# Fitting a nanobody to a bacterial zinc ribbon domain-containing protein

How can a binder cover hydrophobic side chains while also satisfying the charged and polar groups among them? This site on a bacterial zinc ribbon domain-containing protein posed that problem: its helices mixed methionine, isoleucine and valine with glutamate, beside a loop bearing arginine and serine.

Target sequence: MMKTCAYCSEILDDSVMECPKCGRSMFIQTRTKAPSAGVSLKEDMALPKRTLSDLHLDILELLSEQRDFVNASQFIMSLPLENESQAQTAVMAIEEMVGAGLIEVKGRSKIRISPKGKETYDREKDLVGPE

Starting nanobody: QVQLQESGGGSVQAGGSLKLSCAASGRIYYINDMGWFRQAPGQDREFVATIFLFGGTDYADSVKGRFTISRDNAKNTGYLQMNSLKPEDTAVYYCAAEAHLDPGSNGLPVYWGQGTQVTVSS

In silico complex, binder last:
């Protein structure tokens, strides 16, 4: 049996639990119907969708488990990162969330989830991922 | 091994501006803090500025308001914009970076560039 990745359209064997092309693991079930792909009047046809990627949500979840500020370097080193590309992607995700006010920075290198970040995480954690 | 390469040094008249760059290359997991130090002949090396991973900065009092440090994490490159230069800013400027080379590392070793000369004439 074959299936299609909902995120990147890669054709996969039904036994695959994680797409080898995009790394997403949401193959258990796509919704029976995708939204129409054609033209949309976005505001008229908007569905509740995540704005954050899985990585952004994972980072916010991990930070929300901390009582207070943590050292950013130690936090990054504690992530299950396998290579330089993943590390750079995590750094960029944190940087984006600092710029969006979801993560607070204190002093030289301390970070914490902000109240806005916690609210955003709670709202989006169960939504369908972006695009 | 990490290599840091400074560029943008040179000679300018007092009141002028220069922008220094520091490009890091090699197998780099990520760069934590980046900084600039300077050394005039016969002087100890002096701290100039540091930029932290997520954009916080610190400056020596002697350069506050005249120098601006920045970084581009996607390019592993740091910058020092130097405005309103004075003859006392004349020095060799060194880039420094705390870099992590792989996931098993216990520390953040500091790497240094070879330096770039800045000369400010009155």
């Amino acid at each position: 049996m074959m299936k299609t990745c909902a995120y990147c359209s890669e054709i996969l064997d039904d036994s695959v639990m994680e797409c080898p092309k995009c790394g997403r693991s949401m193959f258990i079930q796509t919704r029976t119907k995708a939204p129409s792909a054609g033209v949309s009047l976005k505001e008229d046809m908007a569905l509740p969708k995540r704005t954050l990627s899985d990585l952004h949500l994972d980072i916010l979840e991990l930070l929300s488990e901390q009582r207070d500020f943590v050292n950013a370097s130690q936090f990054i080193m504690s992530l299950p990162l396998e290579n330089e590309s993943q590390a750079q992607t995590a750094v960029m995700a944190i940087e984006e969330m600092v710029g969006a006010g979801l993560i607070e920075v204190k002093g030289r290198s301390k970070i914490r989830i902000s109240p806005k970040g916690k609210e955003t995480y709670d709202r989006e954690k169960d939504l369908v991922g972006p695009e | 091994q990490v290599q840091l390469q400074e560029s943008g040094g040179g000679s300018v008249q007092a009141g002028g501006s220069l922008k220094l760059s520091c490009a890091a290359s090699g197998r780099i997991y990520y760069i934590n803090d980046m900084g600039w130090f300077r050394q005039a002949p016969g002087q100890d090396r002096e701290f100039v500025a540091t930029i932290f991973l997520f954009g916080g900065t610190d400056y020596a009092d002697s350069v506050k308001g005249r120098f601006t440090i920045s970084r581009d994490n996607a390019k592993n490159t740091g910058y020092l914009q130097m405005n309103s230069l004075k003859p006392e800013d004349t020095a060799v400027y060194y880039c420094a970076a705390e870099a992590h080379l792989d996931p098993g590392s216990n520390g953040l070793p500091v790497y240094w560039g070879q330096g770039t000369q800045v000369t400010v004439s009155s």

All structures and outcomes here were computed, and none was tested experimentally. Numbering is sequential along each chain and follows no antibody scheme. Every mutation was made in the binder, on the current lead (the best design so far).

## Phe54Tyr + His100Tyr

Against the starting nanobody, this variant was predicted to bind better and became the current lead. In CDR2, Phe54 had nestled among target Ala72, Ile76, Ile94, Glu95 and Ile111. Tyr54 kept most of these neighbours and hydrogen-bonded to the backbone of target Val91, while the backbones of binder residues 53 and 54 bonded to target Ser109.

In CDR3, Tyr100 lay against target Met77, as histidine had. The new hydrogen bonds suggest that position 54 drove the gain, although neither mutation was tested alone.

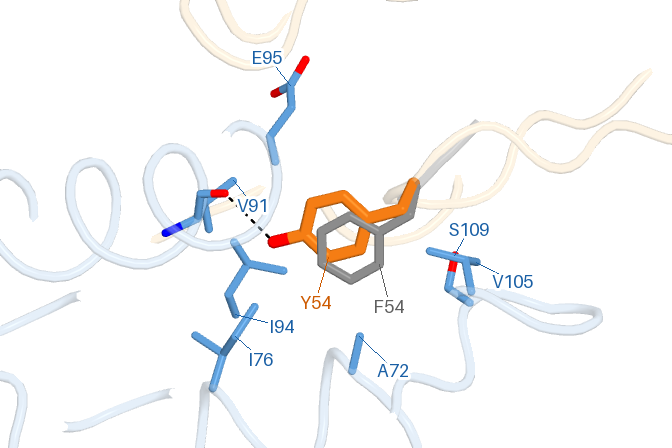
Phe54Tyr near target Val91, Ile94 and Ser109, with the old side chain gray, the new one orange and target residues blue. Here and below, any dashes link polar atoms that lie close in one sampled model; the discussion ignores those that don't recur across predictions.

## Tyr29Lys + Leu53Asp + Tyr100Ser

It would seem that these mutations left predicted affinity far lower. Binder Tyr29 had covered target residues 81–84 and Ala87, the Leu53 backbone had bonded to target Ser109, and Tyr100 had touched target Met77. The variant could not be placed reliably, so blaming the lost rings or the added charges remains conjecture.

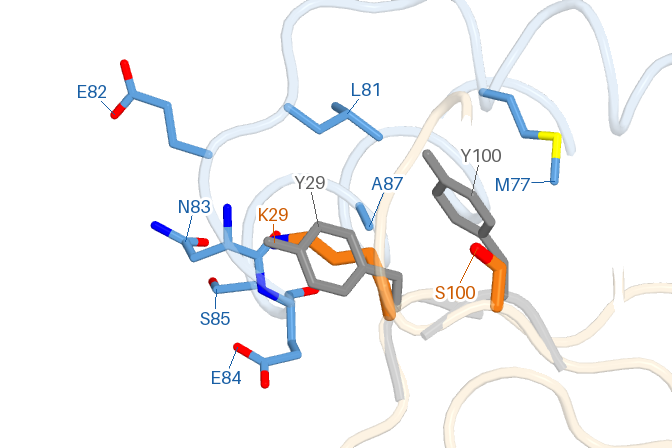
Tyr29Lys and Tyr100Ser with target Met77, Asn83 and Glu84.

## Tyr29His + Asn106Val + Gly107Asn

In the model, this combination rendered the nanobody a weaker binder. In CDR1, Tyr29 had hydrogen-bonded to the backbones of target Glu82 and Asn83. In a shifted pose, the smaller His29 bonded to the target's Glu84 backbone instead and no longer reached Leu81 or Glu82. Neither new CDR3 residue made a lasting contact, though either might have altered the loop's shape.

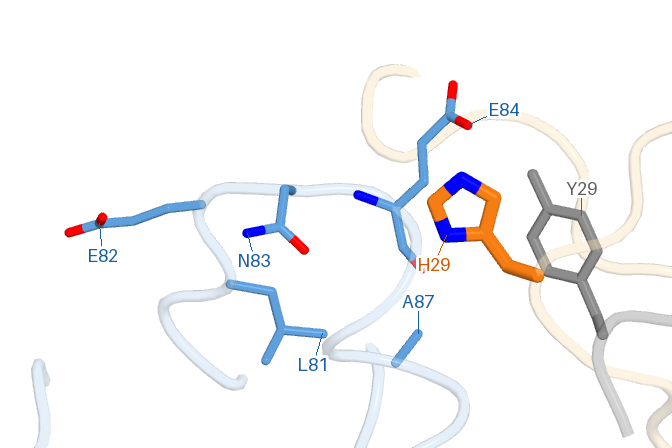
Tyr29His beside target Glu82, Asn83, Glu84 and Ala87.

## Tyr29Ile + Tyr54Leu + Gly107Asp

This binder was predicted to underperform the current lead. Leu54 retained only target Ile94 from the tyrosine's partners, Ile29 merely grazed target Glu84 and Ala87, and Asp107 found no stable partner. The pose moved, and binder Tyr30 lost its packing against target Ser73 and Val91. Leucine probably lacked the reach and hydroxyl that suited position 54.

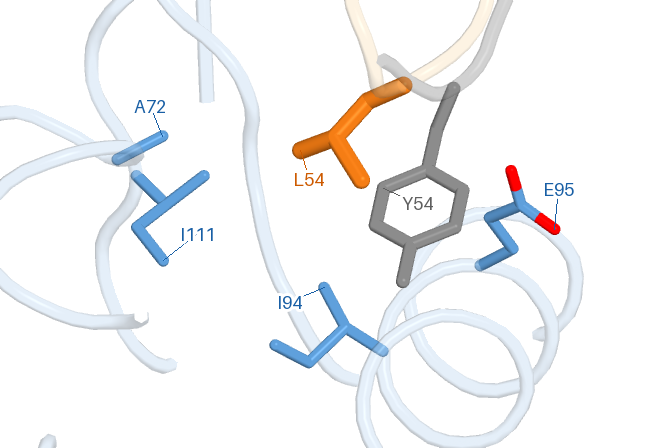
Tyr54Leu with target Ala72, Ile94, Glu95 and Ile111.

## Ile28Gln + Tyr30Ala + Phe52Ile

With these mutations, the modelled association seemed to deteriorate sharply. Binder Tyr30 had covered target Ser73, Ile76 and Val91, Phe52 had rested on target Arg108, and Ile28 had brushed target Glu84. No trustworthy pose emerged, but removing both aromatic rings plausibly cost much of the packing surface.

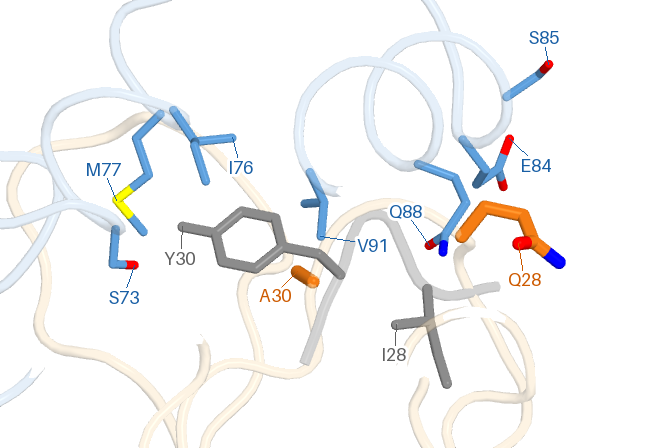
Tyr30Ala and Ile28Gln with target Ser73, Ile76, Glu84 and Val91.

## Tyr29Leu + Tyr30Phe + Leu108Pro

Compared with the current lead, this variant was computed to bind better, and it was carried forward. Both tyrosines' hydrogen bonds disappeared, but Leu29 and Phe30 now met target Met77, and Phe30 still covered target Ser73, Ile76 and Val91. Binder Pro108 gave up the leucine's contact with that methionine.

As the pose adjusted, the binder's Ile28 backbone hydrogen-bonded to target Glu84, and its Tyr100 to target Ser73. Hydrophobic packing and these new bonds may together have outweighed the losses.

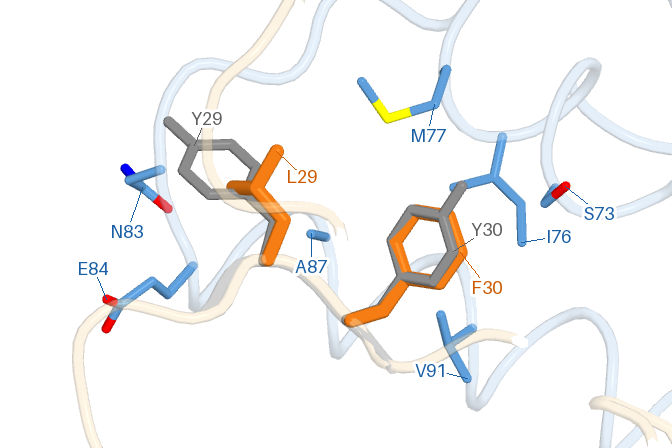
Tyr29Leu and Tyr30Phe with target Ile76, Met77, Ala87 and Val91.

## Thr57Ala + Leu101Thr + Ser105Asp

These mutations appeared to leave predicted affinity higher, and the variant became the current lead. Binder positions 57 and 101 had no lasting target contact before or after, and position 105 still only grazed target Met77. Binder Tyr54 gained a backbone-to-backbone hydrogen bond with target Ser109 but lost contact with target Ile76. The contacts did not clearly explain the gain.

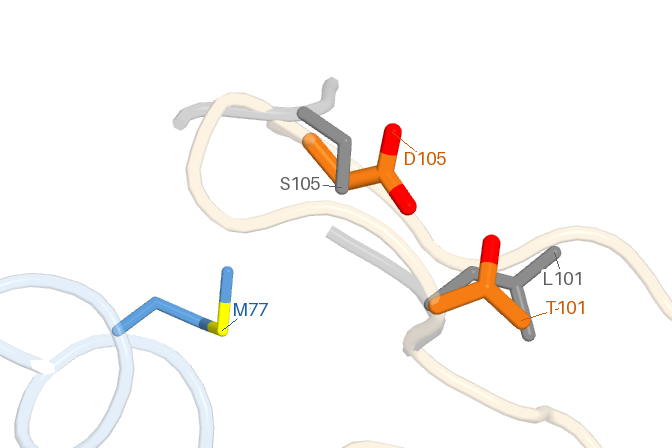
Ser105Asp and Leu101Thr with target Met77.

## Phe52Tyr + Asp102Ser + Val110Thr

This set rendered the binder neither stronger nor weaker in the prediction, so it was not kept. Tyr52 preserved the ring's contact with target Arg108 and added a hydrogen bond to it. Binder position 102 still skimmed target Met77, and position 110 remained uninvolved. The new bond may simply have replaced one with water.

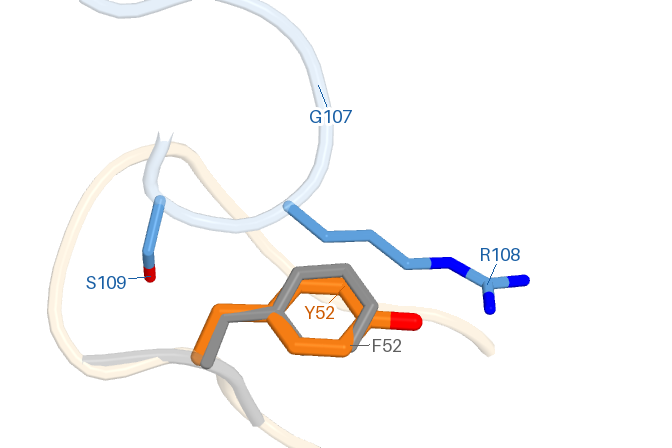
Phe52Tyr with target Gly107, Arg108 and Ser109.

## Asp33Asn + Leu53Pro

The binder with this pair was predicted to fall far short of the current lead. Asp33 had formed a salt bridge with target Arg108, and the Leu53 backbone had bonded to target Ser109. Asparagine lacks the charge, while proline removes the backbone NH and constrains the loop. Either could have been responsible, and no dependable pose was available to inspect.

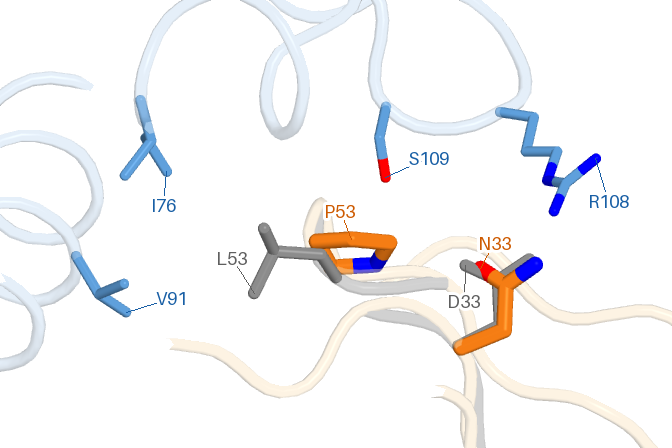
Asp33Asn and Leu53Pro with target Arg108 and Ser109.

## Ile28Asp + Phe52Arg + Glu98Asp

Here the computed association seemed to deteriorate severely, leaving the pose uncertain. Binder Phe52 had lain against target Arg108, with which binder Glu98 formed a salt bridge. Arg52 might have repelled that arginine, and the shorter Asp98 might have failed to reach it. Asp28 also put a negative charge where the binder's backbone had engaged target Glu84.

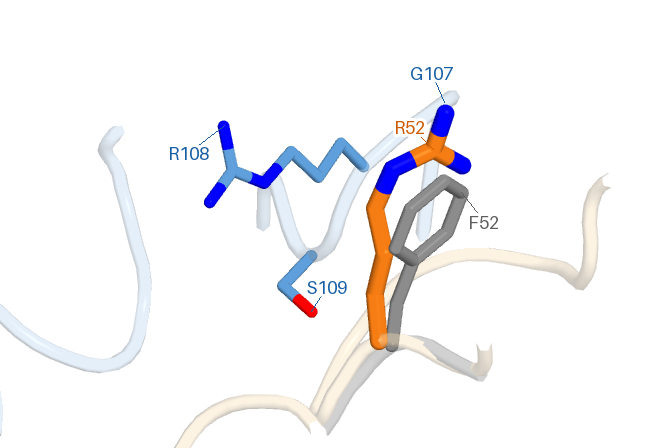
Phe52Arg with target Gly107, Arg108 and Ser109.

## Phe52Tyr + Asn106Pro

Against the current lead, this variant was predicted to be about equivalent and was set aside. Tyr52 rested on target Arg108 as phenylalanine had, this time without a hydrogen bond. Binder position 106 had no regular partner in either form.

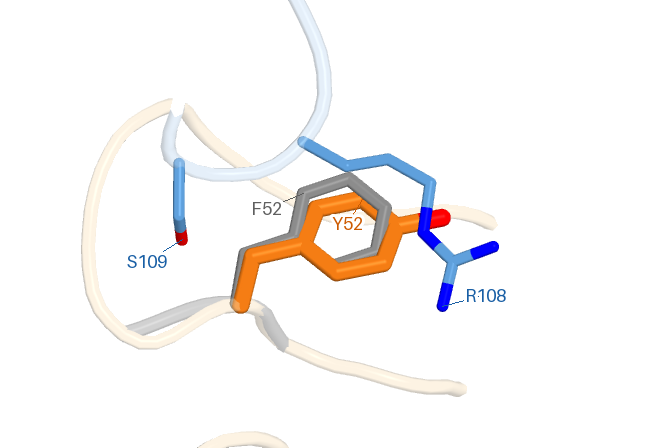
Phe52Tyr beside target Arg108 and Ser109.

## Phe52Tyr + Val110Thr

It would seem that this pair left predicted affinity about where it was, and the current lead stayed. The ring at binder position 52 again met target Arg108, while Thr110, like valine, made no persistent contact.

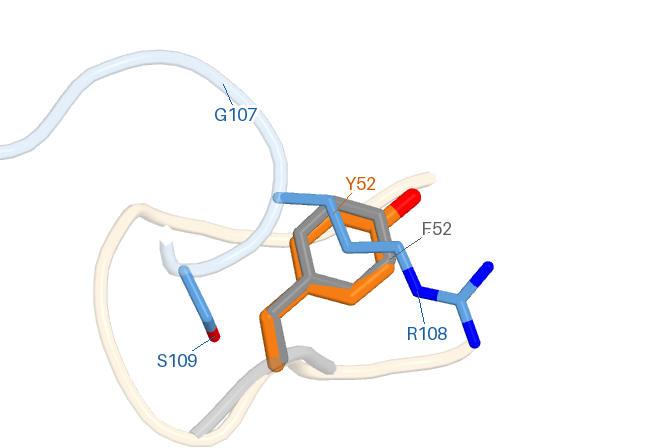
Phe52Tyr near target Gly107, Arg108 and Ser109.

## Phe52Tyr + Ala99Val

As modelled, these mutations made binding neither tighter nor looser, and they were dropped. Tyr52 hydrogen-bonded to target Arg108 while keeping its packing, and binder Asp58 gained a salt bridge to the same arginine. Position 99 remained without a steady partner. Extra polar contacts apparently added little to an arginine that was already well paired.

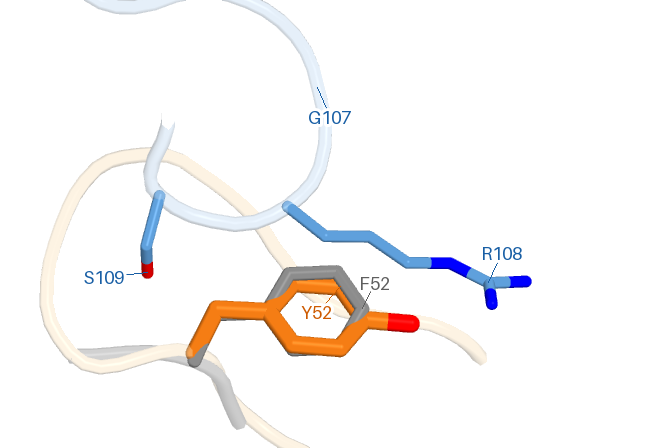
Phe52Tyr alongside target Gly107, Arg108 and Ser109.

## Ile28Asn + Tyr54Met + Tyr100Asp

This binder was expected to underperform the current lead by a wide margin. Tyr54 had combined packing with a hydrogen bond to target Val91, Tyr100 had engaged target Ser73 and Met77, and the Ile28 backbone had bonded to target Glu84. Losing both tyrosines is a plausible cause, though the variant had no reliable placement to confirm it.

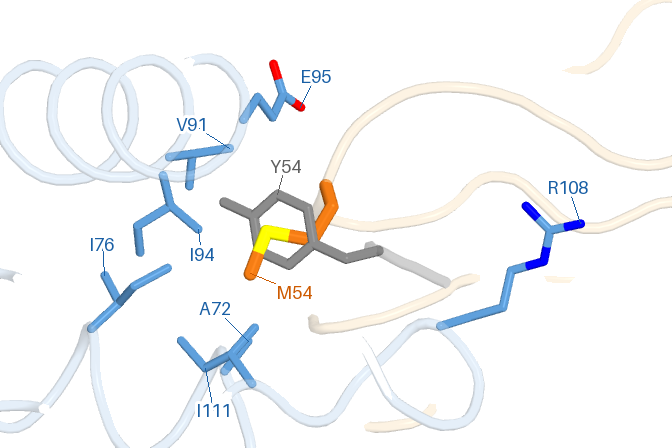
Tyr54Met with target Ala72, Val91, Ile94 and Glu95.

## Arg27Tyr + Asp33Trp + Phe52Ser

With this combination, predicted association seemed to worsen greatly. Trp33 lost the aspartate's salt bridge to target Arg108, the pose shifted, and binder Leu53 lost its bond to target Ser109. Ser52 and binder Thr50 hydrogen-bonded to that arginine, and Tyr27 leaned on target Glu84, which Arg27 had only grazed. These gains apparently could not replace the charge pair and aromatic cover.

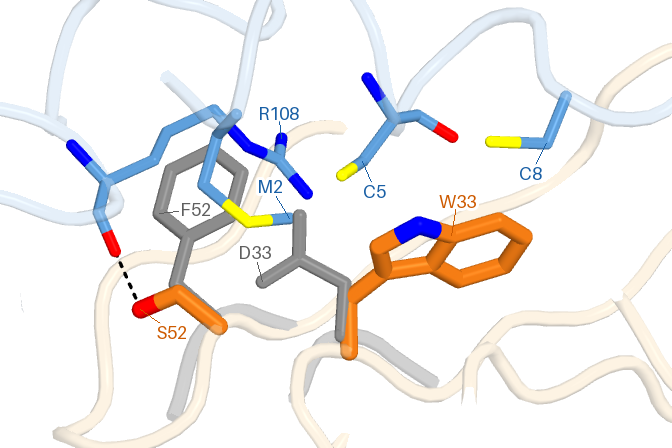
Phe52Ser and Asp33Trp with target Met2, Cys5, Cys8 and Arg108.

## The final design

The best design carried Phe54Tyr + His100Tyr, Tyr29Leu + Tyr30Phe + Leu108Pro, and Thr57Ala + Leu101Thr + Ser105Asp. It was predicted to bind far better than the starting nanobody, with a confidently modelled interface.

Final sequence: QVQLQESGGGSVQAGGSLKLSCAASGRILFINDMGWFRQAPGQDREFVATIFLYGGADYADSVKGRFTISRDNAKNTGYLQMNSLKPEDTAVYYCAAEAYTDPGDNGPPVYWGQGTQVTVSS

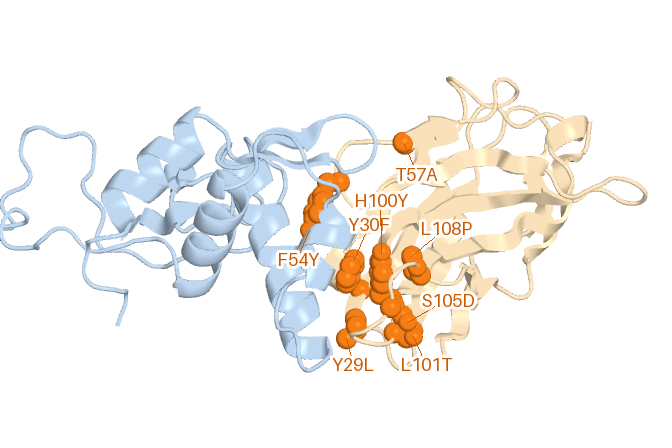
The final complex, with the target pale blue, the binder pale orange and side chains that differ from the start as orange spheres.

## What this target wants from a binder

Against the target's helices, the predictions favored hydrophobic Leu29 and Phe30 around target Met77, with binder Tyr100 bonding to target Ser73. At binder position 54 they favored tyrosine, which combined packing with a bond to the target's Val91 backbone. Binder backbone bonds, from position 28 to target Glu84 and from 53 and 54 to target Ser109, supported this arrangement, as did framework Asn73 and Ala74 near target Val91 and Met92.

Around target Arg108, the favored binder offered acidic Asp33 and Glu98 and an aromatic ring at 52, where phenylalanine and tyrosine served about equally.

The predictions disfavored variants that altered those acids, removed the rings at binder positions 30, 52, 54 or 100, or put proline or aspartate at 53. Because mutations always came in groups, each single-position preference remains an inference.